The binder covers a largely helical surface of a DUF2240 domain-containing protein from Thermococcus, where leucine and tyrosine side chains lie among charged residues. The site also takes in a short loop and the end of the chain.

Target sequence: MHPIKRAVEYKGSIEFTRSELVGILAFSLRLMDVKSAKELIAKSLEEGLLEEKGGLLVVNKALLSEEEAGEDFFNEMVSYIAEALGWEREEVIEGIKSLRERYGDLDERVLVYLLGMDKGVDMSRFRDRLEL

The binder is a 124-residue nanobody (VHH) with three binding loops, CDR1 to CDR3.

Starting sequence: QVQLVETGGGLVQPGGSLRLSCTASGFTFSDYFMNWVRQAPGKGLEWLSLILSNGNGASYADSVKGRFTISRDNAKNTLYLQMNSLQPDDTAVYFCARQDEGLVGELDPEYYHWGQGTQVTVSS

Residues are numbered sequentially along each chain, without an antibody numbering scheme. Each trial edits the best design so far, called the parent, and is compared with it. All structures and outcomes are computed predictions, and none has been confirmed by experiment.

## Trial 1: position 57

The edit is Gly57 to Pro in CDR2, where the glycine only grazes target Leu106. Predicted binding is weaker. The variant cannot be placed reliably on the target, possibly because proline restricts a backbone that needs the freedom of glycine.

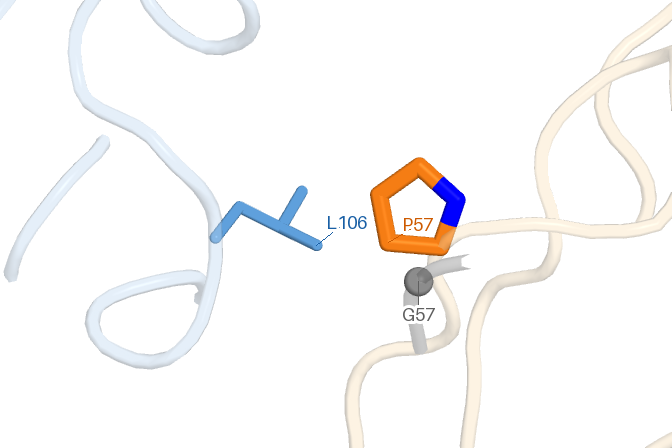
Gly57 to Pro beside target Leu106, with the old residue in gray, the new one in orange and target residues in blue. Dashes in these pictures mark polar contacts in a single prediction; only those that persist from model to model count as bonds in the text.

## Trial 2: position 50

Leu50 to Arg replaces a CDR2 side chain that rests against target Tyr103. Computed binding goes down sharply, and no dependable binding position emerges. A likely cause is the cost of putting a long, charged group into a nonpolar contact.

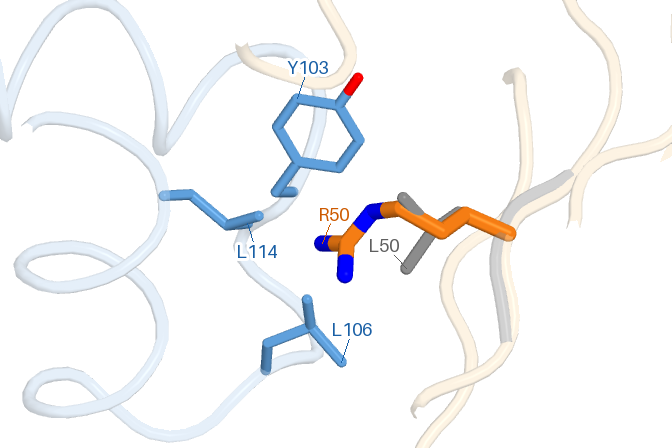
Leu50 to Arg, overlaid on the parent's pose, with target Tyr103, Leu106 and Leu114.

## Trial 3: positions 50 and 105

Leu50 to Gly removes the side chain that meets target Tyr103, while Gly105 to Tyr enlarges a CDR3 residue whose backbone hydrogen-bonds to target Arg102. The pair scores far below the parent, with an uncertain placement. Lost packing at position 50 could account for this, although the new tyrosine may also contribute.

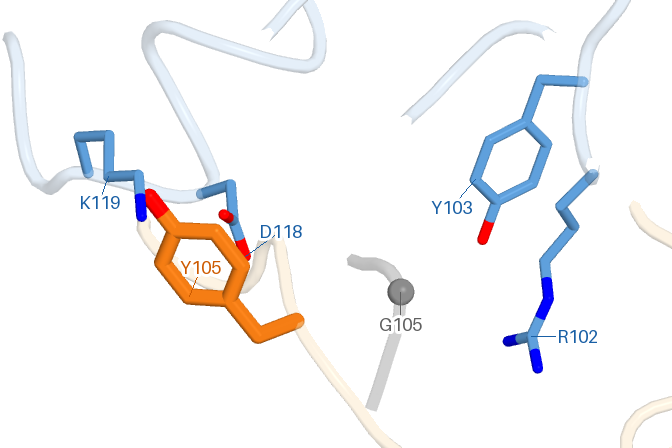
Gly105 to Tyr, overlaid on the parent's pose, with target Arg102, Tyr103, Asp118 and Lys119.

## Trial 4: positions 52 and 103

This trial combines Leu52 to Lys in CDR2 with Leu103 to Lys in CDR3. The first leucine nestles among target Leu106, Val110 and Leu132, and the second lies against target Asp118. The edits are predicted to diminish binding greatly, leaving the complex poorly defined. Burying a charge at position 52 plausibly outweighs any attraction between the other lysine and the aspartate.

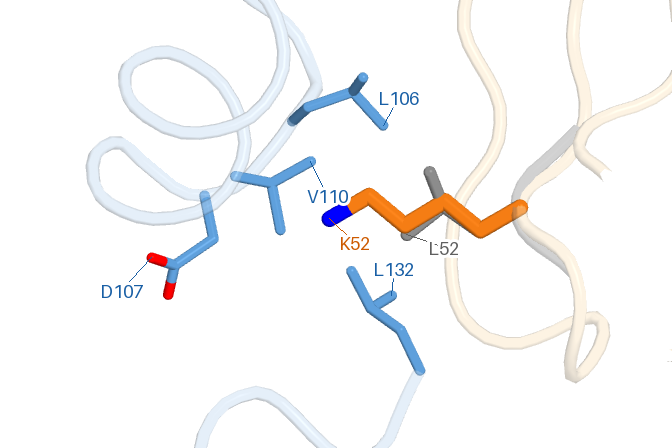
Leu52 to Lys, overlaid on the parent's pose, with target Leu106, Asp107, Val110 and Leu132.

## Trial 5: position 52

Leu52 to His alone alters the contact with target Leu106, Val110 and Leu132. Predicted binding is much weaker, and new contacts cannot be assigned. A flat, polar ring seems a poor match for this aliphatic patch.

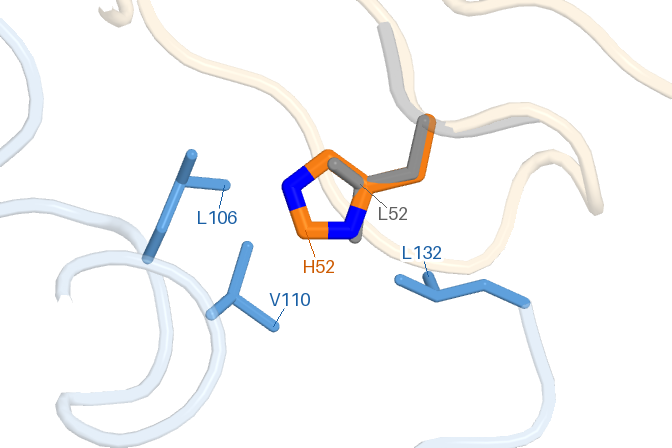
Leu52 to His, overlaid on the parent's pose, with target Leu106, Val110 and Leu132.

## Trial 6: positions 50 and 102

Leu50 to Tyr, next to target Tyr103, accompanies Gly102 to Tyr in CDR3, where the glycine shares a backbone-to-backbone hydrogen bond with target Met117. The combination is predicted to be strongly deleterious. No reliable arrangement is found, and either ring may be too bulky for its site.

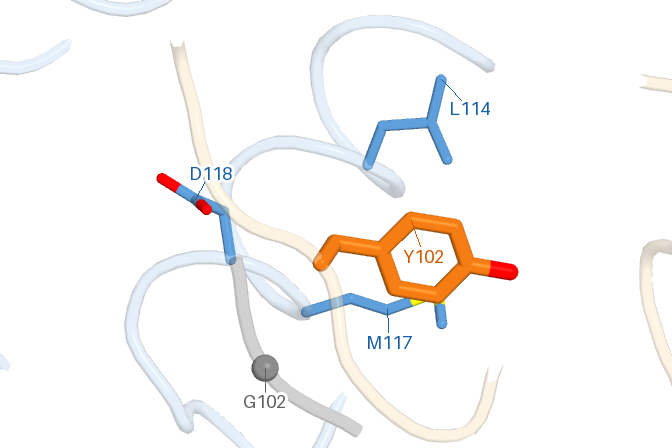
Gly102 to Tyr, overlaid on the parent's pose, with target Leu114, Met117 and Asp118.

## Trial 7: positions 99 and 105

Gln99 to Glu and Gly105 to Pro both fall in CDR3. The glutamine brushes target Met117, and the glycine backbone bonds to target Arg102. Computed binding goes down. Pro105 keeps that hydrogen bond, while Glu99 has no persistent contact with the target. These small differences do not clearly explain the decline.

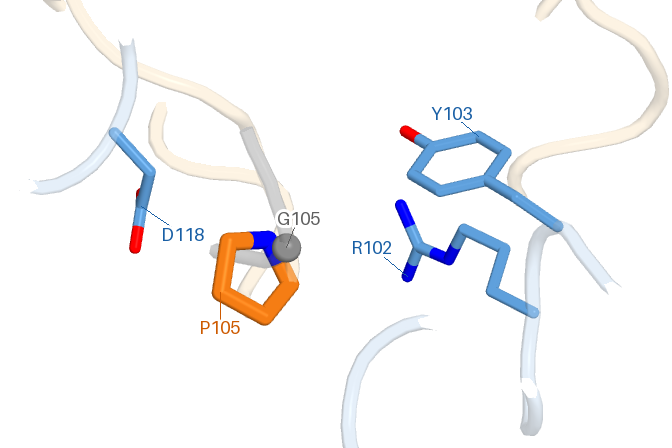
Gly105 to Pro with target Arg102, Tyr103 and Asp118.

## Trial 8: positions 59 and 105

Ser59 to Lys in CDR2 is paired with Gly105 to Arg. The serine touches target Tyr103 and hydrogen-bonds to the backbone of target Arg102, the residue that Gly105 also engages. The variant scores far below the parent and lacks a trustworthy pose. The added positive charges may repel that arginine, and the short serine bond may be lost.

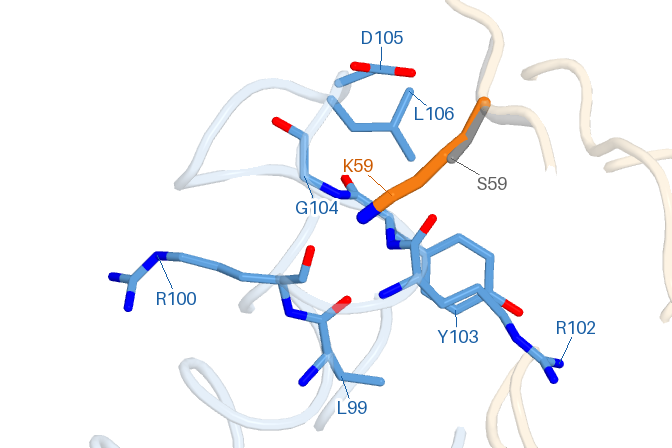
Ser59 to Lys, overlaid on the parent's pose, with target residues including Arg102, Tyr103 and Asp105.

## Trial 9: positions 52 and 102

Leu52 to Ile shifts the branch point of the side chain facing target Leu106, Val110 and Leu132, and Gly102 to Pro alters the backbone bonded to target Met117. Predicted binding is far weaker, and the modelled contacts are unreliable. Proline, being rigid and lacking an amide hydrogen, could disrupt the backbone pairing, so isoleucine cannot be judged separately.

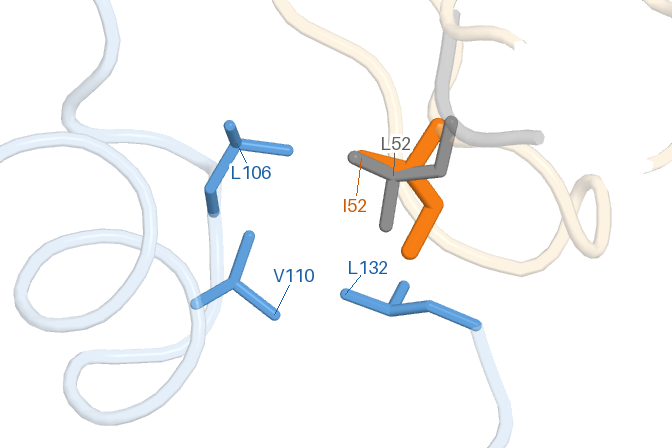
Leu52 to Ile with target Leu106, Val110 and Leu132.

## Trial 10: positions 52 and 102 again

Leu52 to Pro and Gly102 to Ser act on the same aliphatic contact and the same bond to target Met117. Computed binding goes down steeply, with no well-defined docking position. Proline may both shorten the reach into the patch and distort CDR2, but the serine's share is unknown.

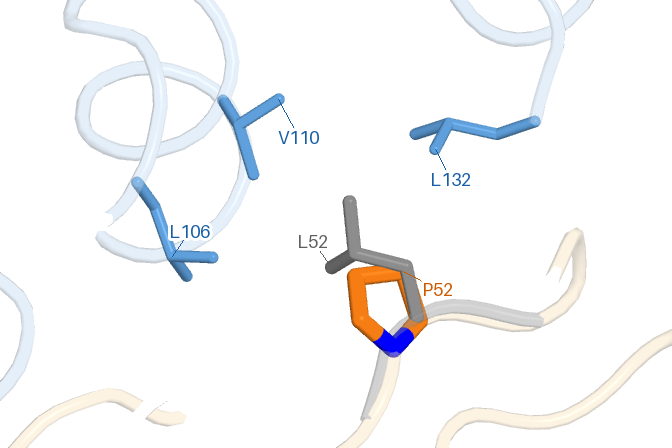
Leu52 to Pro, overlaid on the parent's pose, with target Leu106, Val110 and Leu132.

## Trial 11: positions 54 and 101

With the starting design still the parent, the edits are Asn54 to Arg in CDR2 and Glu101 to Asn in CDR3. Asn54 hydrogen-bonds to the backbone of target Glu131, while Glu101 has no consistent partner on the target. The pair is predicted to boost binding, and both edits are carried forward.

Arg54 lies along target Glu131 and Leu132, and Asn101 lightly touches target Met117. Elsewhere, binder Asn56 now bonds to the Glu131 backbone, and binder Phe33 gains contact with Met117. A long, positive side chain plausibly suits the acidic end of the target chain, although either edit could be responsible.

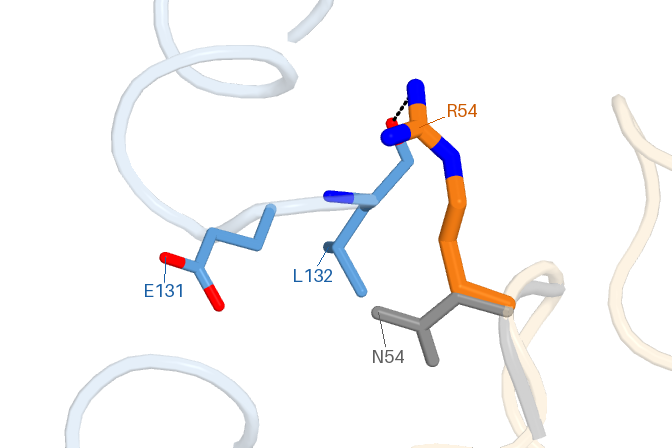
Asn54 to Arg with target Glu131 and Leu132.

## Trial 12: position 105

Gly105 to Leu adds a side chain where, in the new parent, the glycine makes only marginal contact with target Arg102. Predicted binding is much stronger, and this variant becomes the parent.

Leu105 packs against target Leu99 and Arg102, and its backbone hydrogen-bonds to that arginine. Binder Val104 gains packing and a backbone hydrogen bond with target Tyr103, while binder Leu103 stops packing against target Asp118. The new leucine probably covers unused nonpolar surface and helps seat CDR3 on the helix.

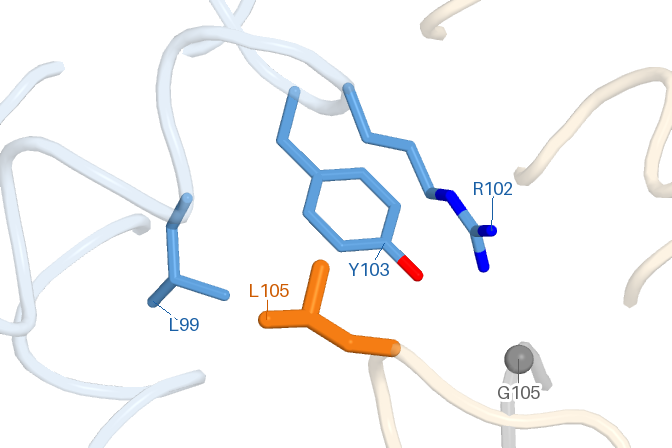
Gly105 to Leu with target Leu99, Arg102 and Tyr103.

## Trial 13: positions 101 and 102

Asn101 to Thr and Gly102 to Glu change two neighbors of target Met117, the first in glancing contact and the second bonded through the backbone. Together they are predicted to be highly deleterious.

Thr101 has no stable target contact. Glu102 packs and hydrogen-bonds with target Tyr113 and forms a salt bridge with target Arg127. However, binder Ser53 loses its bond to Arg127, and binder Val104 loses its packing with target Tyr103. The glutamate may win its contacts at the expense of more useful ones.

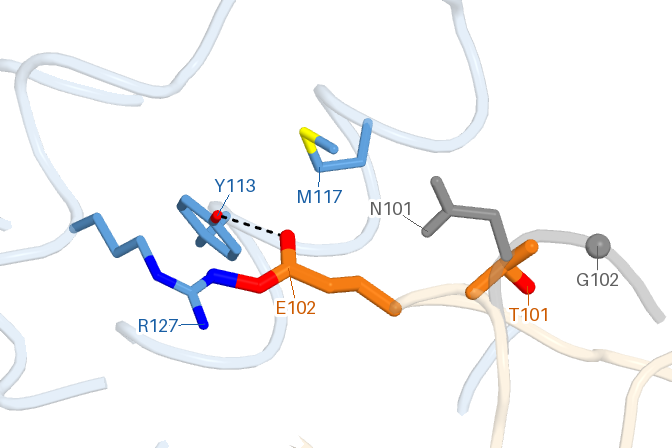
Gly102 to Glu and Asn101 to Thr, with the parent overlaid on the new pose, beside target Tyr113, Met117 and Arg127.

## Trial 14: positions 54 and 58

Arg54 to Val and Ala58 to Ile are both in CDR2. In the parent, the arginine lies against target Glu131 and Leu132 and bonds to their backbones, while the alanine skims target Asp105 and Leu106. The variant scores far below the parent.

Val54 scarcely reaches Glu131, and Ile58 stays as peripheral as the alanine. Binder Leu52 also loses its packing with target Leu106, and binder Ser53 its bond to target Arg127. This suggests that the arginine steadies the loop, though a contribution from isoleucine cannot be excluded.

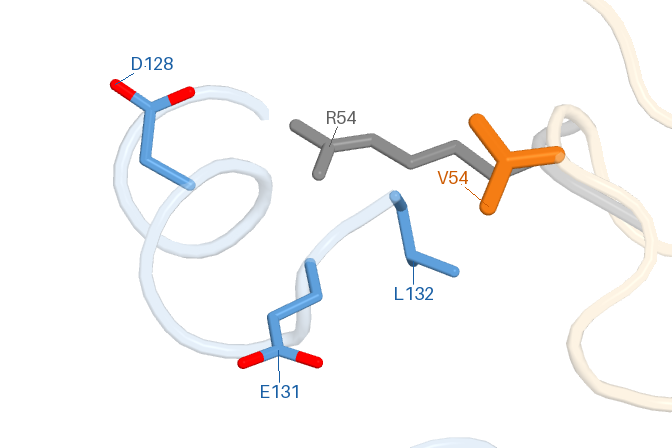
Arg54 to Val with target Asp128, Glu131 and Leu132.

## Trial 15: positions 101 and 105

Asn101 to Lys, at the edge of target Met117, is combined with Leu105 to Trp, at the contact with target Leu99 and Arg102. Computed binding goes down.

Lys101 remains marginal, and Trp105 meets target Ser98 and Leu99 but gives up the contacts with Arg102. Target Met117 also loses its packing with binder Phe33 and its bond to binder Gly102. The larger ring may displace CDR3, although its effect is not isolated.

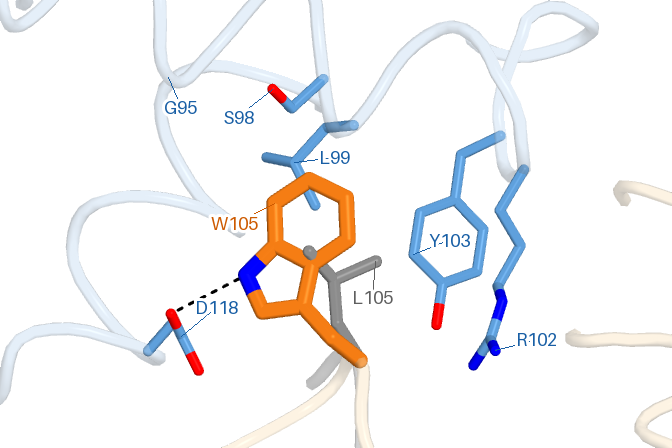
Leu105 to Trp with target residues including Ser98, Leu99 and Arg102.

## Trial 16: position 101

Asn101 to Gly strips the side chain from a residue in only faint contact with target Met117. The edit is predicted to diminish binding. The faint contact persists, and binder Gly102 gains a bond to the backbone of target Asp118, so the contacts do not explain the result. Greater loop flexibility is one possible cost.

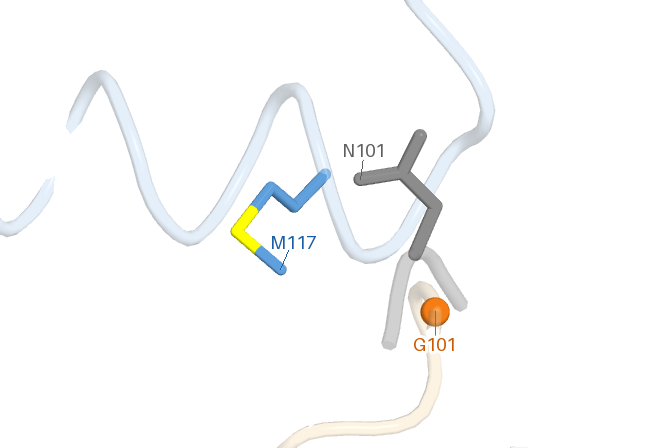
Asn101 to Gly with target Met117.

## The resulting design

The best design comes from trial 12 and carries Asn54 to Arg, Glu101 to Asn and Gly105 to Leu. Its predicted binding is much stronger than that of the starting design, and its interface is modelled with moderate confidence.

Final sequence: QVQLVETGGGLVQPGGSLRLSCTASGFTFSDYFMNWVRQAPGKGLEWLSLILSRGNGASYADSVKGRFTISRDNAKNTLYLQMNSLQPDDTAVYFCARQDNGLVLELDPEYYHWGQGTQVTVSS

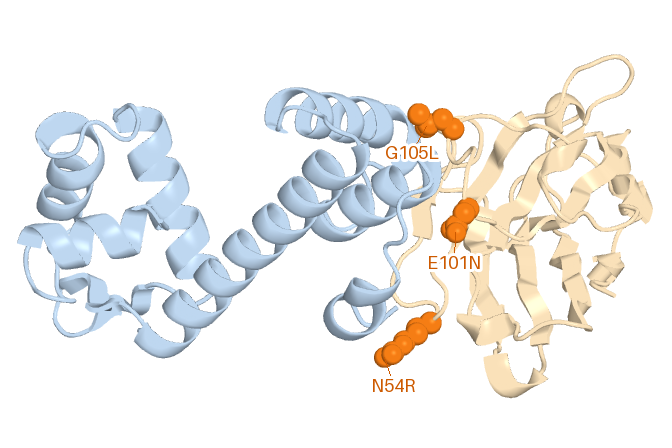
The whole final complex, with the target in pale blue, the binder in pale orange and side chains that differ from the start as orange spheres.

## What the target favors

The predictions favor medium-sized nonpolar side chains at three binder positions: Leu50 on target Tyr103, Leu52 among target Leu106, Val110 and Leu132, and Leu105 on target Leu99 and Arg102. They also favor Arg54 at the end of the target chain together with Asn101, and keeping Gly102 and Ser59 small where they bond to the target backbone, although that evidence comes mostly from paired edits. Binder Phe33, Trp47 and Val104 add packing, and Asp31, Ser53, Asn56 and Lys65 add polar contacts, but none of these is varied.

The predictions argue most directly against arginine at position 50, histidine at 52, proline at 57 and glycine at 101. Paired edits also caution against replacing Gly102 or placing a large aromatic ring at 105. Overall, they favor extending the nonpolar contact while preserving the hydrogen bonds to target Met117, Arg127 and Glu131.